The site on this Planctomycetota metallopeptidase family protein posed a problem of mixed chemistry. Its helices and loops presented leucines, isoleucines and a phenylalanine alongside charged arginines and carboxylates, so a binder had to cover nonpolar surface without stranding the polar groups nearby.

Target sequence: MSEQWSARMRERFDKIVESVLAELPKSIHALLEESPLIVEDFPSDDFMRSLDMDPQNEDLCGLHSGSAITERSVSASGELPETIQIFRRGILDAAGGWDATTDEDGEPMGGESAVEREIRITILHEIGHHFGLSEEDLDRLGYG

Starting binder, a 112-residue nanobody (VHH): EVQLVESGGGLVQAGGSLRLSCVASGITGGLVFMAWYRQPPGNERDWVATIFGDNTFYADSVKGRFTVSRDNAKNTLYLQMNSLEPEDTATYYCWDALDAIWGQGTLVTVSS

Every structure and outcome here came from computational prediction, not from an assay. Each candidate was built on the best design so far, the incumbent, and compared with it. All substitutions were in the binder, and numbering is sequential along each chain.

## Candidate 1: L98I

L98, in CDR3, rested against target Y143. Think of L98I as a neutral substitution for predicted binding. Isoleucine met target L141 and made a backbone hydrogen bond to R120, while binder A97 lost target L124. The exchanges apparently balanced, and the incumbent stayed.

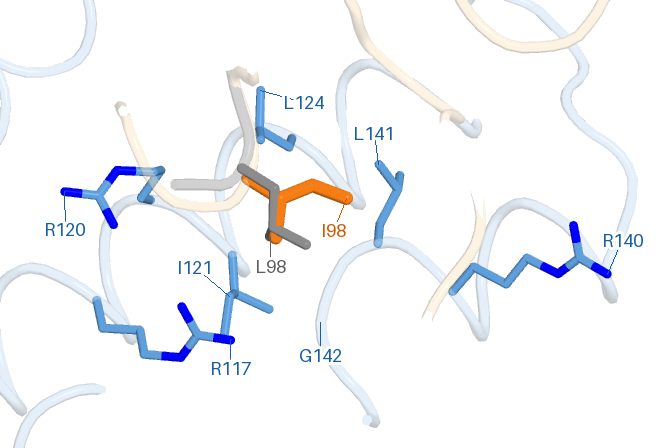
L98I near target R120, L124 and L141, with the old side chain gray, the new one orange and target residues blue. Only one of the repeated predictions is pictured each time, with dashes for its possible hydrogen bonds; only those that persist from model to model count as bonds in the text.

## Candidate 2: W95L

W95, in CDR3, lay across target E23, L24 and P25. I'd call W95L a heavy loser for predicted binding. No reliable pose emerged, probably because leucine could not replace the broad, flat indole ring against this stretch.

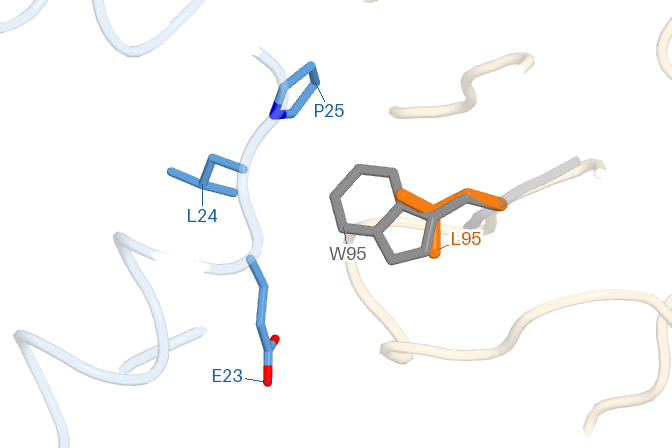
W95L by target E23, L24 and P25, overlaid on the earlier design's pose.

## Candidate 3: V32A

V32, in CDR1, contacted target L141 and Y143. In the modelled complex, V32A was affinity-reducing. Alanine kept both partners and new contacts appeared elsewhere, but binder T50 lost its hydrogen bond to target S27, and binder F52 lost target L133. The smaller side chain may have let the binder shift.

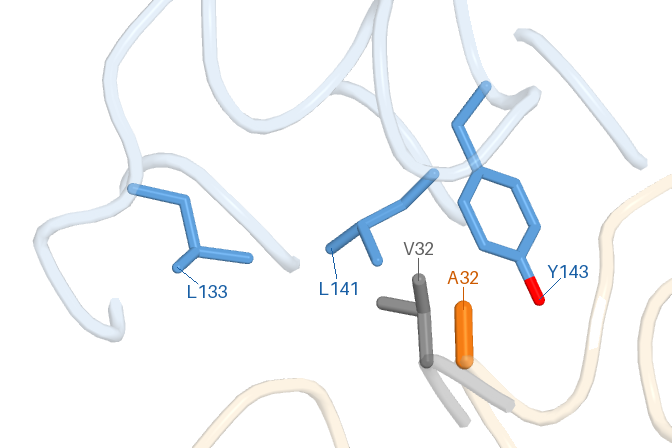
V32A among target L133, L141 and Y143.

## Candidate 4: V32W, F57W, W95K

V32 met target L141 and Y143, F57 in CDR2 met target S27 and F131, and W95 covered target E23 to P25. Think of this trio as a large downgrade to predicted binding. The complex could not be placed confidently. Losing W95 was a plausible cause, given candidate 2, though added bulk could also have contributed.

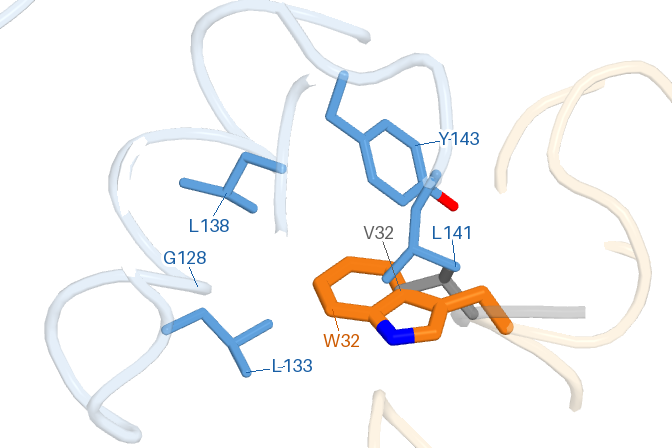
V32W near target L133, L138, L141 and Y143.

## Candidate 5: F33G

F33, in CDR1, bridged target P25, I28 and L124. I'd call F33G a major loser for predicted binding. No dependable pose remained. Glycine presumably left a hydrophobic cavity and loosened the loop.

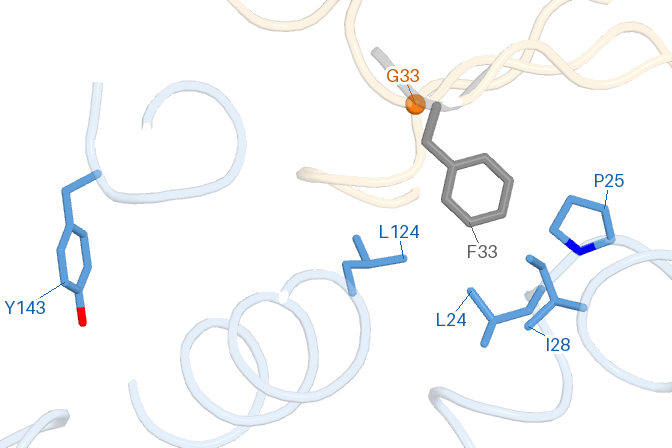
F33G near target P25, I28 and L124.

## Candidate 6: A35G, F52Y, G53K

A35 had no steady partner. In CDR2, F52 sat against target I127, G128, F131 and L133, and G53 grazed target L133. This variant was strongly affinity-reducing in the prediction and had no convincing pose. A hydroxyl or a charge may have suited the nonpolar patch poorly, but neither was tested alone.

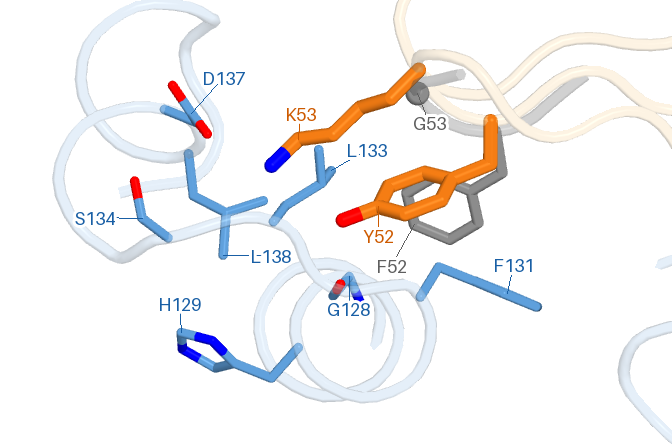
F52Y and G53K near target F131, L133 and D137, overlaid on the earlier design's pose.

## Candidate 7: G53E, F57M, A100R

G53 skimmed target L133, F57 contacted target S27 and F131, and A100 in CDR3 lay against target R120. Think of these together as a steep downgrade to expected binding. The pose became uncertain. An arginine facing target R120 could have been repelled, though the blame could not be assigned.

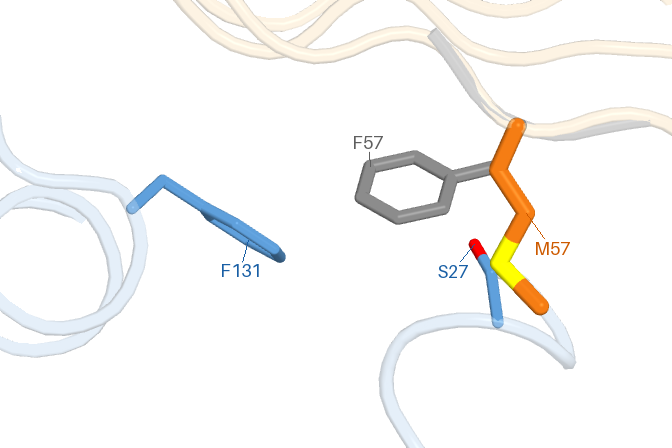
F57M by target S27 and F131, overlaid on the earlier design's pose.

## Candidate 8: F57S

F57 leaned on target S27 and F131. I'd call F57S a winner for predicted binding, and it became the incumbent. Serine gave up the ring's packing and hydrogen-bonded to target S27, while binder Y37 lost target P25. A small polar partner seemed to suit the target's hydroxyl better.

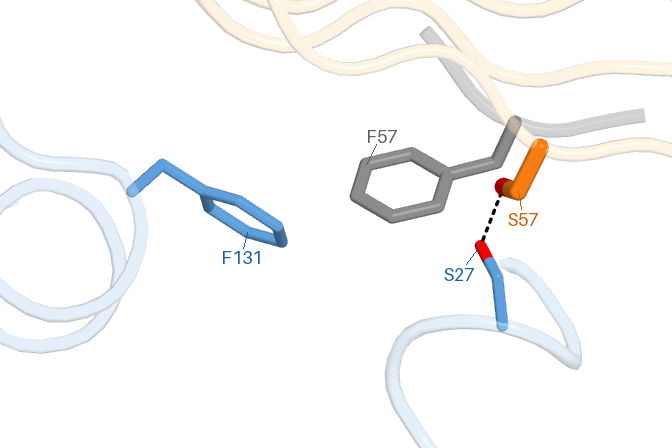
F57S beside target S27 and F131.

## Candidate 9: G29S, F52I, A100P

G29 in CDR1 brushed target L141 and Y143, F52 contacted target I127, G128, F131 and L133, and A100 met target R120. In the modelled complex, the combination was affinity-enhancing, and all three substitutions were carried forward.

S29 only grazed the target, I52 packed against target I28, F131 and L133, and P100 stayed on target R120. Binder V32 traded target Y143 for L133, D137 and R140. Proline may have stiffened CDR3, but no substitution could be credited alone.

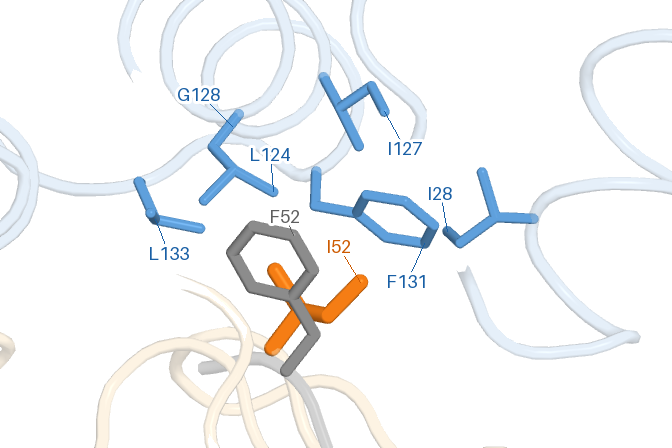
F52I among target I28, I127, F131 and L133.

## Candidate 10: I52M

I52 nestled against target I28, F131 and L133. Think of I52M as a large downgrade to predicted binding. Methionine reached only target I127 and F131, and binder V32 lost target L133, D137 and R140. A flexible, unbranched chain probably filled this patch less well than isoleucine or phenylalanine.

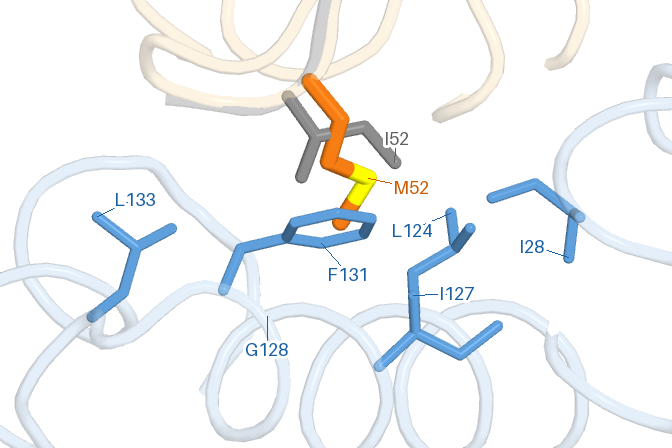
I52M among target I28, I127, F131 and L133.

## Candidate 11: S29G, S57G, P100L

S29 brushed target R140 and L141, S57 hydrogen-bonded to target S27, and P100 met target R120. I'd call this set a heavy loser for predicted binding. No trustworthy pose was found. Removing both the S57 hydroxyl and the proline's constraint may have been responsible.

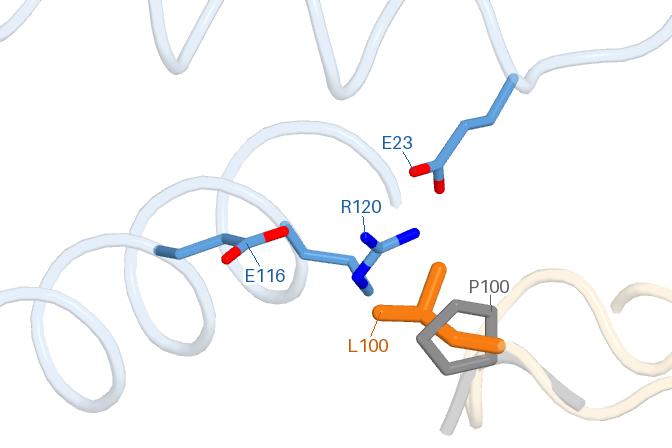
P100L near target E23, E116 and R120, overlaid on the earlier design's pose.

## Candidate 12: L98I

In this incumbent, L98 contacted target L124 and L141 and made a backbone hydrogen bond to R117. For the modelled complex, L98I was affinity-neutral, and it was not kept. Isoleucine retained only target L141, which binder F33 now also reached, and binder A97 lost its hydrogen bond to target R120. These mostly lost contacts did not explain the even result.

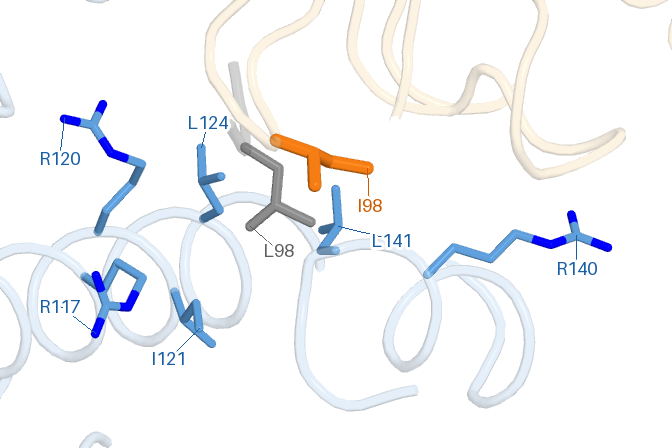
L98I near target R117, L124 and L141.

## Candidate 13: G30D, N55F, A97V

G30 grazed target R140. N55 lay against target F131 and hydrogen-bonded to its backbone, while A97 touched target L124 and bonded through its own backbone to R120. Think of the three as a severe downgrade to expected binding.

D30 found no steady partner. F55 and V97 still packed, but both hydrogen bonds vanished, and binder F33 lost target P25 and I28. The added bulk may have displaced these anchors.

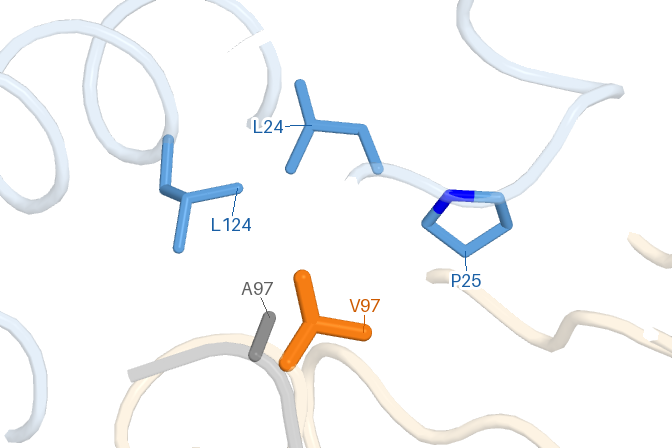
A97V near target L24, P25 and L124.

## Candidate 14: S29G, G30S, I52F

S29 and G30 both skimmed target R140, S29 also brushed L141, and I52 contacted target I28, F131 and L133. I'd call this combination neutral for predicted binding, so the incumbent stood. F52 regained its original partners, and binder V32 returned to target Y143. Either phenylalanine or isoleucine therefore seemed workable at 52.

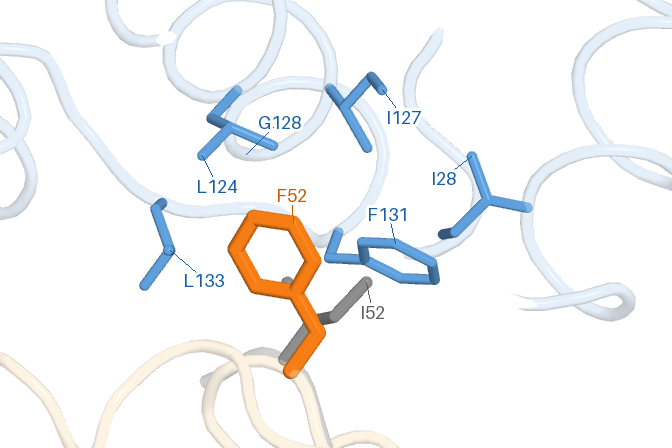
I52F among target I127, G128, F131 and L133.

## Candidate 15: T50S, G53R, L98D

T50 in CDR2 touched target P25 and hydrogen-bonded to S27, G53 brushed target L133 and D137, and L98 engaged target R117, L124 and L141. The variant was sharply affinity-reducing in the prediction, with no credible pose. Placing aspartate against two target leucines was one likely cost among the three substitutions.

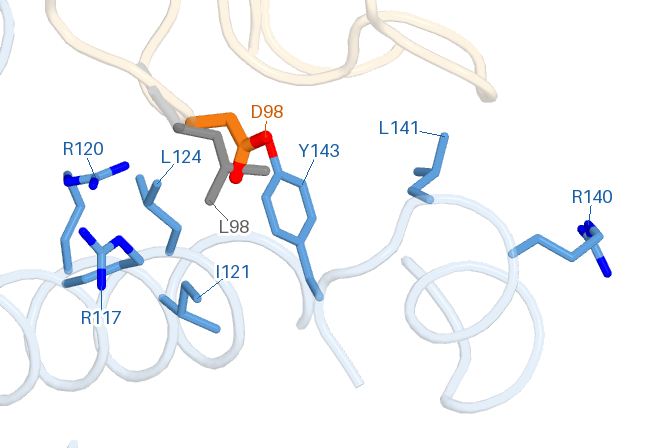
L98D near target R117, L124 and L141.

## Candidate 16: S29G

S29 made only glancing contact with target R140 and L141. Think of S29G as neutral for predicted binding, leaving the incumbent in place. Glycine still brushed target L141, although binder V32 and I52 shed some contacts. The serine thus probably contributed little to candidate 9's gain.

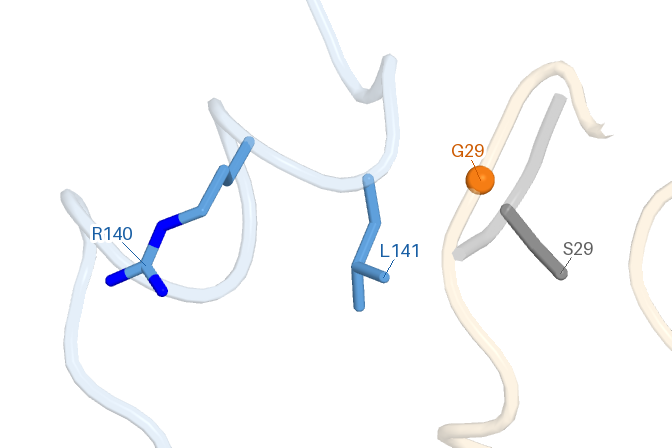
S29G beside target R140 and L141.

## Candidate 17: T28S, G30T, I52N

Binder T28 grazed target R117 and R140, G30 grazed target R140, and I52 packed against target I28, F131 and L133. I'd call the set a major loser for predicted binding. It could not be positioned reliably. A polar amide in the hydrophobic patch was the likeliest cause, though it was not isolated.

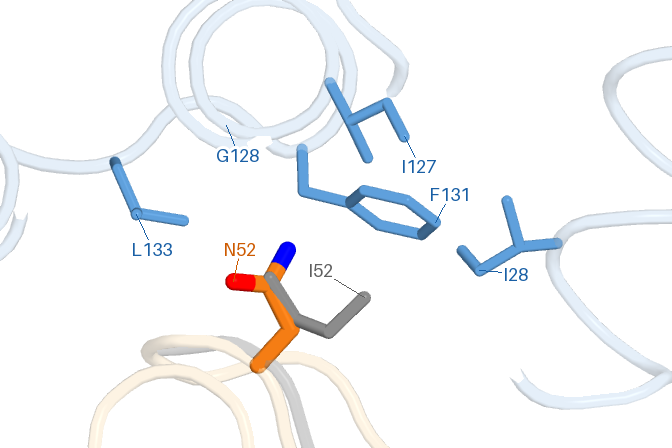
I52N near target I28, F131 and L133, overlaid on the earlier design's pose.

## Candidate 18: G30D, F33N, T50A

G30 skimmed target R140, F33 spanned target P25, I28 and L124, and T50 touched target P25 and hydrogen-bonded to S27. This variant was strongly affinity-reducing in the prediction and yielded no firm pose. Losing the F33 ring might have sufficed, as in candidate 5, and alanine also removed the T50 hydroxyl.

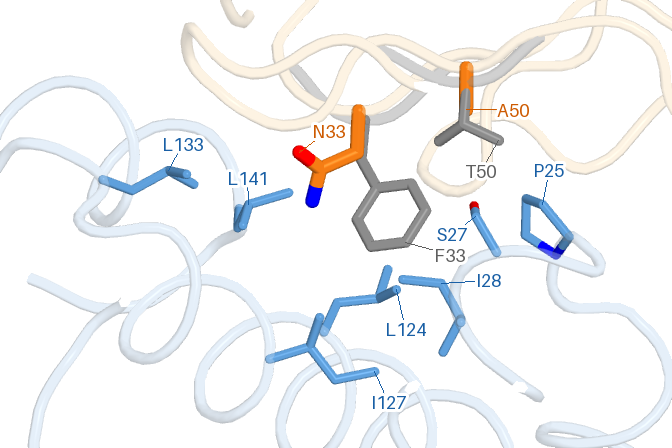
F33N and T50A near target P25, S27, I28 and L124, overlaid on the earlier design's pose.

## The final design and what the predictions favored

The best design was candidate 9, carrying G29S, F52I, F57S and A100P. It was predicted to bind far better than the start, with moderate confidence in its interface.

Final sequence: EVQLVESGGGLVQAGGSLRLSCVASGITSGLVFMAWYRQPPGNERDWVATIIGDNTSYADSVKGRFTVSRDNAKNTLYLQMNSLEPEDTATYYCWDALDPIWGQGTLVTVSS

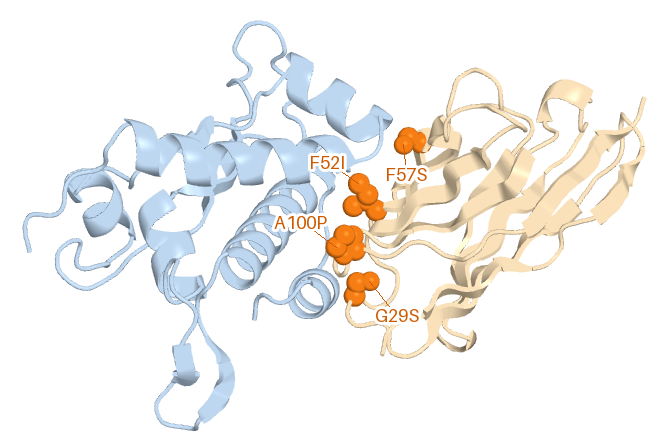
The whole final complex, with the target pale blue, the binder pale orange and side chains that differ from the start as orange spheres.

The predictions favored two aromatic anchors: binder W95 over target E23 to P25, and binder F33 across target P25, I28 and L124. Framework W47 also covered target P25 to S27 but was never varied. Around these, the binder did best with valine at 32, isoleucine or phenylalanine at 52 against target F131 and L133, and leucine or isoleucine at 98 by target L141.

Target S27 was best served by the small hydroxyl side chains of binder T50 and S57, while binder N55 bonded to the target F131 backbone. The target's R117 and R120 were met by the CDR3 backbone, with binder P100 packed alongside R120. Binder position 29 accepted serine or glycine.

The predictions argued against shrinking either anchor, alanine at 32 and methionine at 52. Every candidate that introduced a charge or a polar group at 52 also fared much worse, although those substitutions were only tried in combinations.